# Designing a minibinder against a bacterial PH domain-containing protein

The surface covered by the binder, on a bacterial PH domain-containing protein, comprised an exposed β-strand, the loop leading into it, and a neighbouring helix with the loop that followed. The binder was a 63-residue miniprotein. All structures and binding outcomes described here were computed, not measured.

Target sequence: MHITKVRARDVRRDKHADRVSGVLLLETESGQISLNVTAPAKEASDDALWLDALRQLRRLPEFRRDVTRITLAASALDGMCAEA

Starting binder sequence: MRVIELSKEDNIYLVEDDDGKPIMKFYVDGDIFIQFIPNPKNIPKEDLEEAERLAREVRRELQ

Predicted complex (target, then binder):
């Protein structure tokens, strides 16, 4: 799976739980993937949300046995939270 | 619109419209809920919303 772009939507900070959550939309060669992601607010960067998405993707049967099949375009994460 | 169990062992499900056109594939494993939409621009928004409702219902029944 080759991911060409990652976009974040509905990014919200939960001050009560000190966490940030959102929805990541992953554009791939074969379609779009949607995941709910969360990270501690202390670590809440674009990278932290992407790492949570990667954690979930590794649970898929097709990647559980061959994690090297997940690749990103060089600029896939650029401007992830800046898009509408 | 209907949900088809592609693999119970792998927790993979397919949502099809009434004509048998694939709308969404989804994976459910505990707190993990991943939706794959092969052609999002070719699917009406109302169909995507209904597919998501069906997927969440399946997730609830499995938990």
């Amino acid at each position: 799976m080759h991911i060409t772009k990652v976009r974040a939507r509905d990014v919200r900070r939960d001050k009560h739980a000190d966490r940030v959550s959102g929805v990541l939309l992953l554009e791939t060669e074969s379609g779009q993937i949607s995941l709910n992601v969360t990270a501690p607010a202390k670590e809440a960067s674009d990278d932290a949300l992407w790492l949570d998405a990667l954690r979930q993707l590794r649970r898929l049967p097709e990647f559980r046995r061959d994690v090297t099949r997940i690749t990103l375009a060089a600029s896939a994460l650029d401007g992830m939270c800046a898009e509408a | 619109m209907r949900v088809i169990e592609l693999s119970k062992e792998d927790n993979i499900y397919l949502v099809e419209d009434d004509d048998g056109k694939p709308i969404m594939k989804f994976y459910v494993d505990g707190d993990i809920f991943i939706q794959f939409i092969p052609n999002p621009k070719n699917i009406p928004k109302e169909d995507l919303e209904e597919a998501e409702r069906l997927a969440r219902e399946v997730r609830r029944e499995l938990q």

In the starting model, the binder's fourth strand paired with the target strand, with backbone hydrogen bonds from binder Gln35 and Ile37 to target Ser34 and Gln32. Binder Ile32 and Ile34 rested against the target helix, while binder Asp10, Tyr27 and Asp29 met the target segment from Arg59 to Pro61. Each candidate was compared with its parent, the best design up to that point, and all mutations were in the binder.

Candidate 1. Asp10Asn and Arg56Lys together made little difference to predicted binding. Either side chain at loop position 10 lay against target Pro61, and binder Arg56, in the helix, had only a glancing contact with target Asn36 to lose. These conservative mutations left the interface much as it was, and neither was kept.

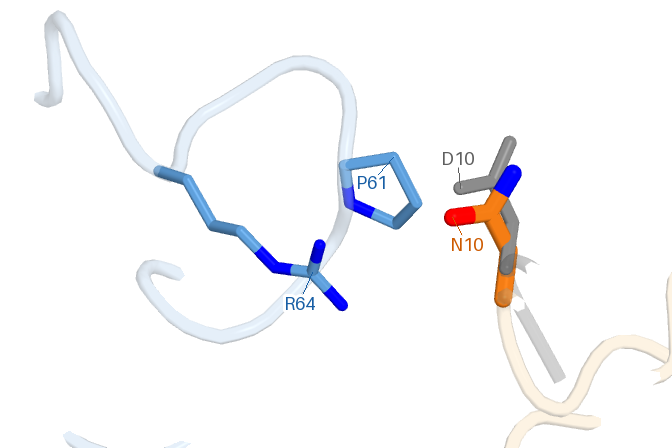
Asp10Asn beside target Pro61 and Arg64, with the old side chain in gray, the new one in orange and target residues in blue. The close-ups each come from a single predicted structure, whose polar contacts are dashed; some don't hold up in repeat predictions, and the text doesn't count them.

Candidate 2. Predicted affinity following Asp31Leu and Pro40Asn turned out essentially unchanged. The two loop residues lost marginal contacts with target Arg55 and Gln32, respectively. Binder Asn39 gained hydrogen bonds to the backbone of target Glu29 and Ser30, while binder Phe36 exchanged target Ser30 and Gly31 for Leu60. Gains and losses may have cancelled, and the starting design remained the parent.

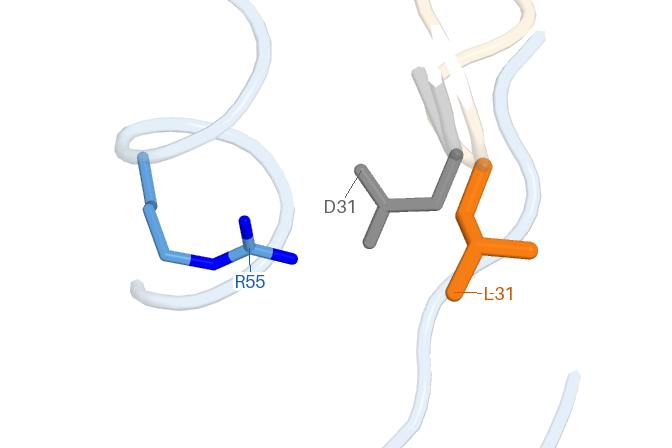
Asp31Leu beside target Arg55.

Candidate 3. The Pro38Thr mutation sharply reduced predicted affinity and was discarded. Binder Pro38 had only grazed target Ser30 and Gly31, and the candidate could not be placed reliably on the target. Such light contacts did not explain the loss. Proline restricts backbone rotation, so it may have shaped the loop leaving the fourth strand.

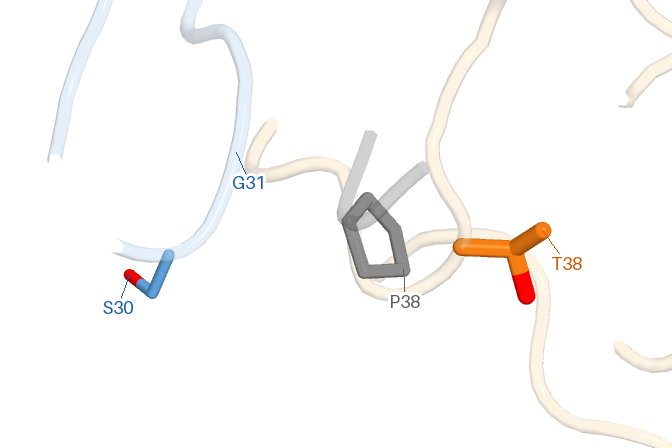
Pro38Thr, superimposed on the parent's pose, near target Ser30 and Gly31.

Candidate 4. With Ile34Thr, the complex was predicted to form less readily. Binder Ile34 had nestled among target Leu35, Gln56, Leu57 and Leu60, spanning strand and helix. The candidate yielded no dependable bound structure, but the smaller, more polar threonine probably suited this leucine-rich patch poorly. Isoleucine was retained.

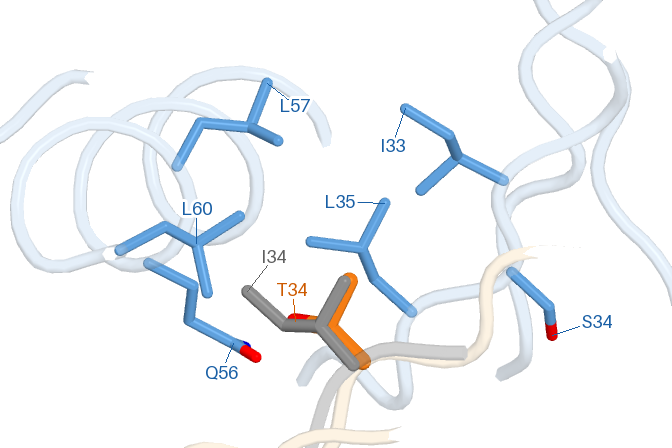
Ile34Thr among target Leu35, Gln56, Leu57 and Leu60.

Candidate 5. Tyr27Lys helped predicted binding. On the binder's third strand, tyrosine had contacted target Arg59, Leu60 and Pro61 and hydrogen-bonded to the Arg59 backbone. Lysine kept only the packing against Arg59 and Leu60, but the backbone of binder Phe33 gained a hydrogen bond to target Gln56. The slimmer side chain may have let the neighbouring strand settle against the helix. This candidate became the parent.

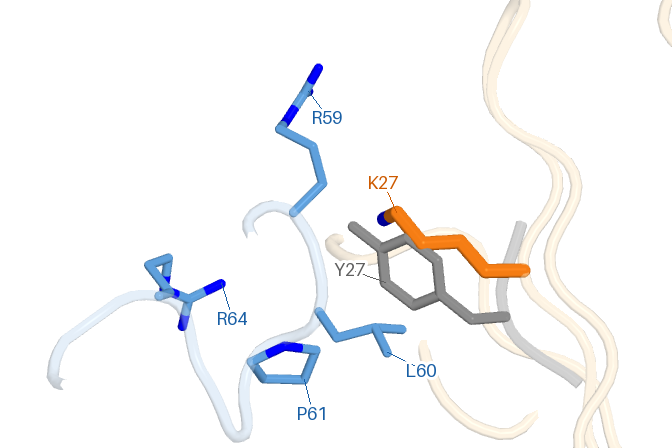
Tyr27Lys beside target Arg59, Leu60, Pro61 and Arg64.

Candidate 6. Computed affinity following Asp10Phe and Pro38Val turned out far lower. In the new parent, Asp10 formed a salt bridge with target Arg64, which phenylalanine could touch but not complement in charge. Val38 remained peripheral, yet binder Phe36 lost target Ser30 and Gly31, and binder Ile12 lost target Pro61. Either the missing charge or the missing proline could have been responsible, and both mutations were dropped.

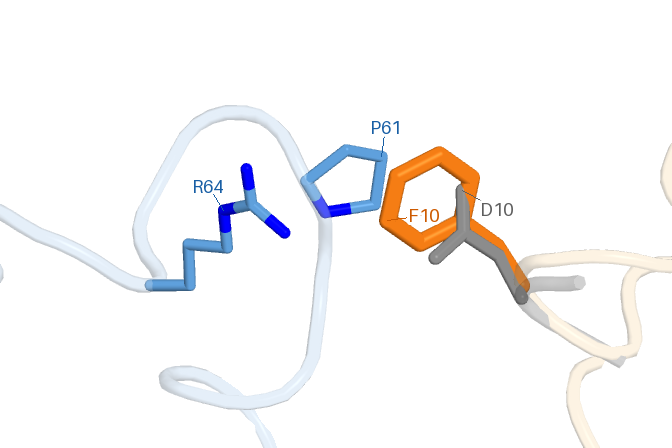
Asp10Phe beside target Pro61 and Arg64.

Candidate 7. The Phe36Val mutation reduced predicted affinity. The aromatic ring had reached target Ser30, Gly31 and Ile33, whereas valine reached only Ile33. Although valine generally suits β-strands, it was apparently too short to cover the target loop, and new packing between binder Gln35 and target Ser34 did not compensate. The parent stood.

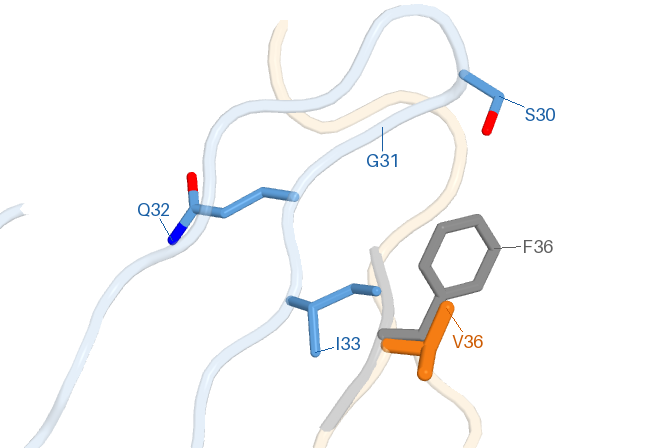
Phe36Val beside the target segment from Ser30 to Ile33.

Candidate 8. With Asp31Phe, the complex was expected to form much less readily. In this parent, Asp31 made a salt bridge with target Arg55; phenylalanine lay instead against target Asn36, Val37 and Thr38. Leucine had been tolerated here in candidate 2, whose parent lacked that bridge, so the cost probably reflected the broken ion pair, the ring's bulk, or both. Aspartate was retained.

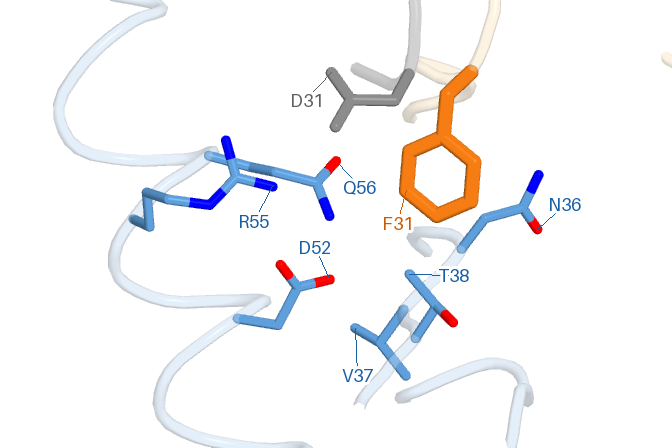
Asp31Phe with target Asn36, Val37, Thr38 and Arg55.

Candidate 9. Lys27Arg and Arg59Glu together badly hurt predicted binding. Binder Arg27 kept contact with target Leu60 but not target Arg59, and the salt bridge from binder Asp10 to target Arg64 disappeared. The binder's own residue 59 merely brushed target Asn36 before and after. The contacts therefore pointed toward position 27, although the charge reversal in the helix could also have contributed. Neither mutation was kept.

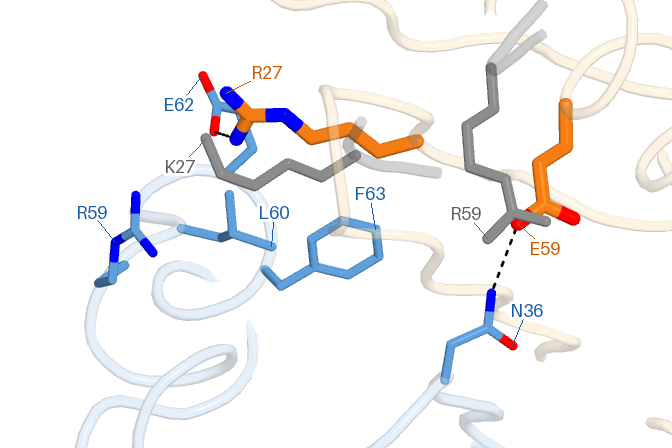
Binder mutations Lys27Arg and Arg59Glu with target Asn36, Arg59, Leu60 and Glu62.

Candidate 10. Predicted affinity following Asp29Glu and Phe36His turned out higher. Binder Asp29 had scarcely reached target Arg59 in the parent, whereas glutamate, one methylene longer, formed a salt bridge with it. Histidine preserved a ring against target Ile33 and added a hydrogen bond to the backbone of target Ser30. Either interaction could have supplied the gain, and both mutations passed into the new parent.

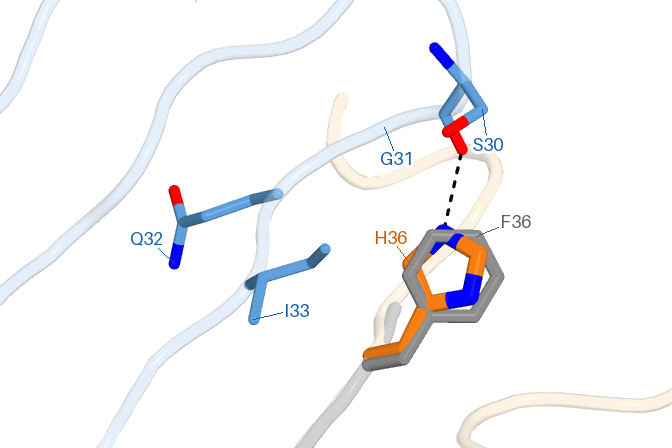
Phe36His beside target Ser30, Gly31, Gln32 and Ile33.

Candidate 11. The Ile34Asp, Gln35Asn and Pro38Tyr mutations greatly reduced predicted affinity, and no reliable bound arrangement emerged. Aspartate introduced a charge where isoleucine had met target Leu35 and Leu60. Asparagine, a poor strand former, replaced a residue paired with target Ser34, and the loop again lost its proline. Each was a plausible liability, and all were discarded.

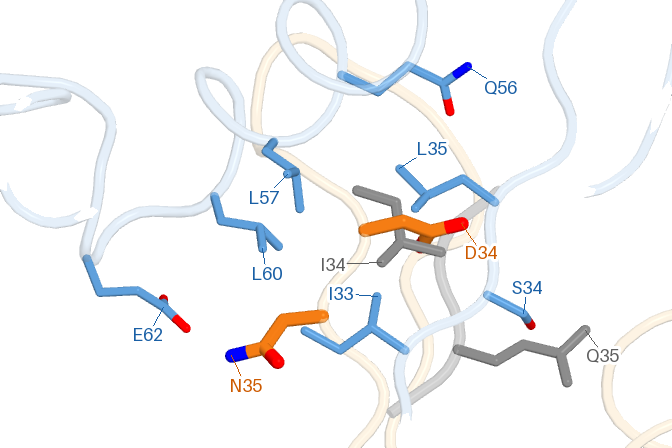
Ile34Asp and Gln35Asn, superimposed on the parent's pose, with target Ser34, Leu35, Gln56 and Leu60.

Candidate 12. With Gln35Arg, Ile37Leu and Arg56Gln, the complex was predicted to form more readily. Binder Arg35 preserved the backbone pairing with target Ser34, packed against that residue and hydrogen-bonded to target Asn36, against which binder Phe33 now also packed. Binder Leu37 kept the backbone bond to target Gln32, and binder position 56 had no persistent contact. The long arginine seemed the likeliest contributor, though it was not tested alone. All three mutations were carried forward.

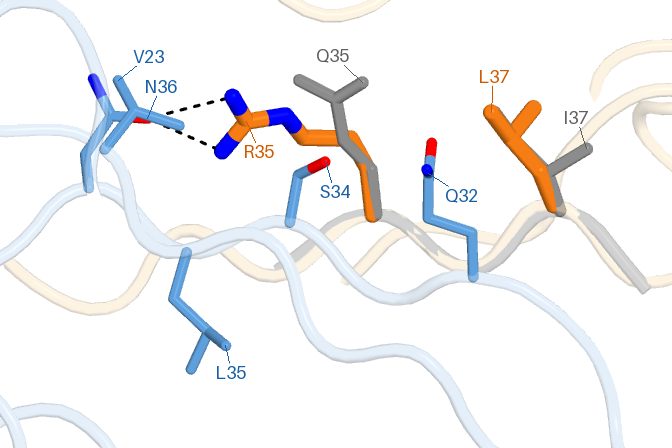
Gln35Arg and Ile37Leu with target Val23, Gln32, Ser34 and Asn36.

Candidate 13. Asp10Asn, Lys27Arg and Glu57Lys together severely weakened predicted binding. Asn10 lost the salt bridge to target Arg64, which had not been at stake in candidate 1. Arg27 paired with target Glu62 but again left target Arg59, while binder position 57 stayed out of contact. Binder Ile12 also lost target Pro61, and binder Phe33 lost its backbone pairing and packing with target Asn36. The new ion pair apparently could not offset this wider disruption, and the parent was retained.

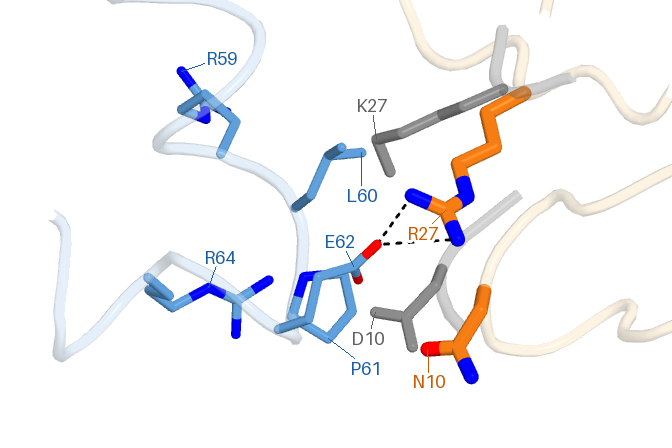
Lys27Arg and Asp10Asn with target Arg59, Pro61, Glu62 and Arg64.

Candidate 14. Modelled affinity following Glu29Asp, Ile32Glu and Pro40Ala turned out far lower. Binder Asp29 still paired with target Arg59, and Glu32 added salt bridges to target Arg55 and Arg59. Ala40 lost a faint contact with target Gln32, while binder Lys27 traded packing on target Arg59 for a hydrogen bond to its backbone, with their positive charges close together. The contacts did not readily explain so large a loss; partly burying a carboxylate in place of isoleucine may have cost more than the bridges repaid. The candidate was set aside.

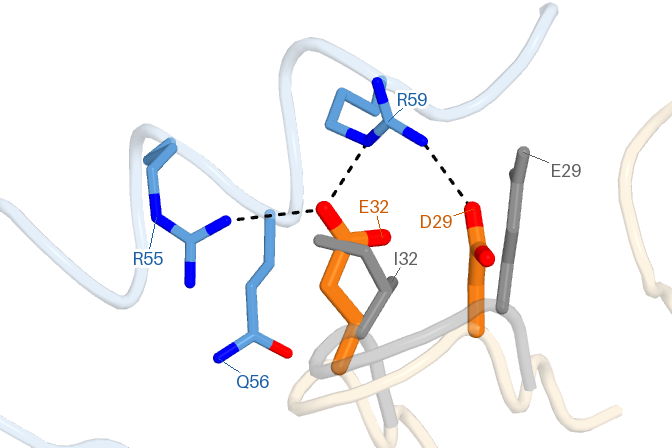
Ile32Glu and Glu29Asp with target Arg55, Gln56 and Arg59.

Candidate 15. The Ile32Gln and Ile34Ala mutations strongly reduced computed affinity. Binder Gln32 only skimmed target Gln56 and Arg59, and Ala34 kept target Leu60 but lost Leu35 and Gln56. Binder Lys27, Glu29 and Phe33 also lost interactions with the target helix. The two isoleucines, which were retained, thus appeared jointly to support the polar contacts around them.

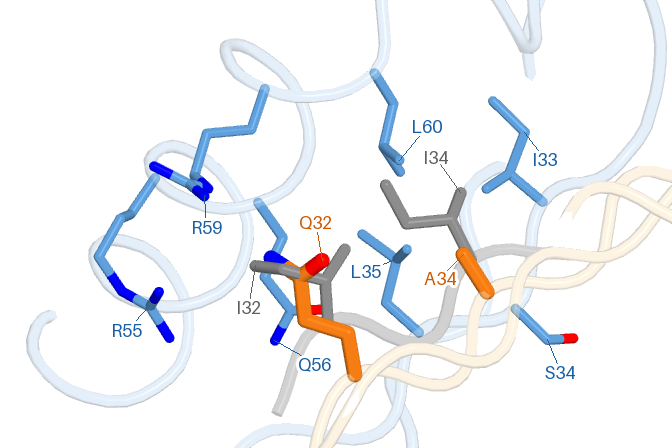
Ile34Ala and Ile32Gln with target Leu35, Gln56, Arg59 and Leu60.

Candidate 16. With Arg35Lys and Pro38Ala, the complex was predicted to form far less readily. Lysine preserved the charge and backbone pairing but lost the packing on target Ser34 and the hydrogen bond to target Asn36, from which binder Phe33 also disengaged. Ala38 grazed the target loop as proline had. Losing either the branched guanidinium group or the rigid proline could have mattered, and the parent stood.

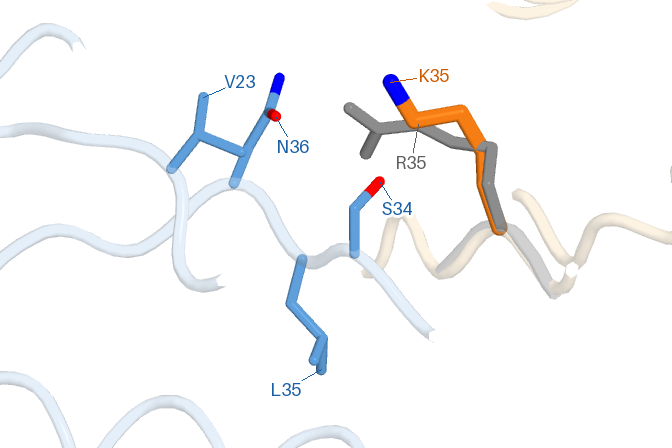
Arg35Lys beside target Val23, Ser34, Leu35 and Asn36.

Candidate 17. Asp17Thr, Leu37Ile and Pro38Phe together hurt predicted binding. Binder position 17 made no lasting contact, Ile37 kept the backbone bond to target Gln32, and Phe38 brushed target Ser30, to which binder His36 gained a hydrogen bond. These contacts did not account for the decline, although it agreed with the other replacements of Pro38. None of the mutations was kept.

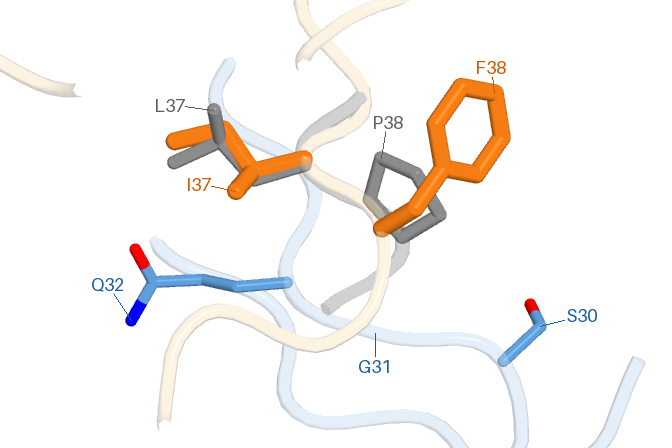
Leu37Ile and Pro38Phe with target Ser30, Gly31 and Gln32.

Candidate 18. Predicted affinity following Asp10Ser, Lys27Ala and Asp31Asn turned out much lower. The salt bridges to target Arg64 and Arg55 vanished, and the shortened side chains at positions 10 and 27 hardly reached target Pro61 and Leu60. Binder Lys25 gained a salt bridge with target Glu62, and binder Leu37 packed against target Gln32, but these were apparently poor substitutes. The parent was unchanged.

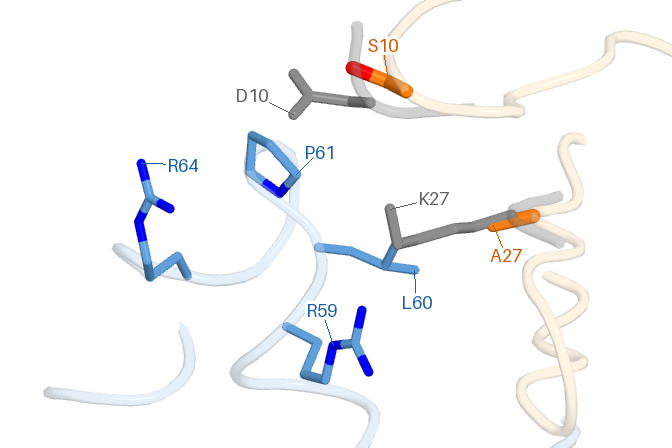
Lys27Ala and Asp10Ser with target Arg59, Leu60, Pro61 and Arg64.

Candidate 19. The Leu37Ile mutation was about neutral for predicted affinity and was not adopted. Both residues made the same backbone hydrogen bond to target Gln32, an interaction that does not involve the side chain. This result suggested that the gain in candidate 12 and the loss in candidate 17 had come from their other mutations.

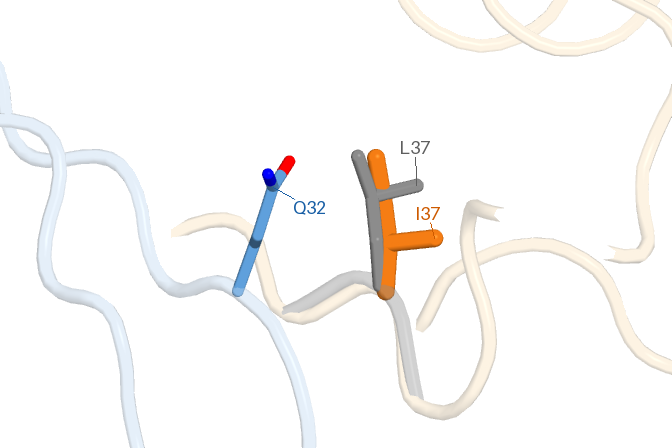
Leu37Ile beside target Gln32.

The best design was candidate 12, which was predicted to bind far better than the starting design. It carried Tyr27Lys, Asp29Glu, Gln35Arg, Phe36His, Ile37Leu and Arg56Gln.

Final binder sequence: MRVIELSKEDNIYLVEDDDGKPIMKFKVEGDIFIRHLPNPKNIPKEDLEEAERLAQEVRRELQ

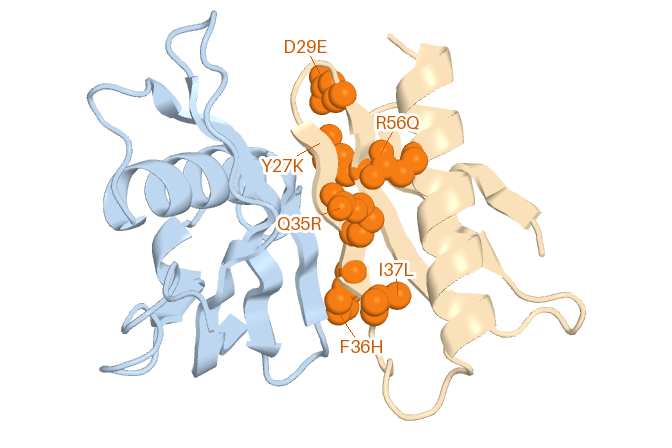
The final complex, with the target in pale blue, the binder in pale orange and side chains that differ from the start as orange spheres.

Overall, the predictions favored a binder whose fourth strand paired, through the backbones of residues 33, 35 and 37, with target Asn36, Ser34 and Gln32. Along that strand they favored hydrophobic Ile34 against target Leu35 and Leu60, probably supported by Ile32 against the helix, and a ring at position 36 that reached both target Ile33 and Ser30. Arginine appeared to suit position 35 by reaching target Asn36, while position 37 accepted leucine or isoleucine.

Around this core, the favored design placed acidic residues at binder positions 10, 29 and 31, opposite target Arg64, Arg59 and Arg55, with lysine at 27 and proline at 38. The predictions argued against small or polar residues at 34, valine at 36, phenylalanine at 31 and every tested replacement of Pro38, despite its slight contact with the target. Less certainly, because these changes came only in combinations, they also disfavored arginine at 27, polar residues at 32 and removal of the acid at 10 once it had paired with target Arg64.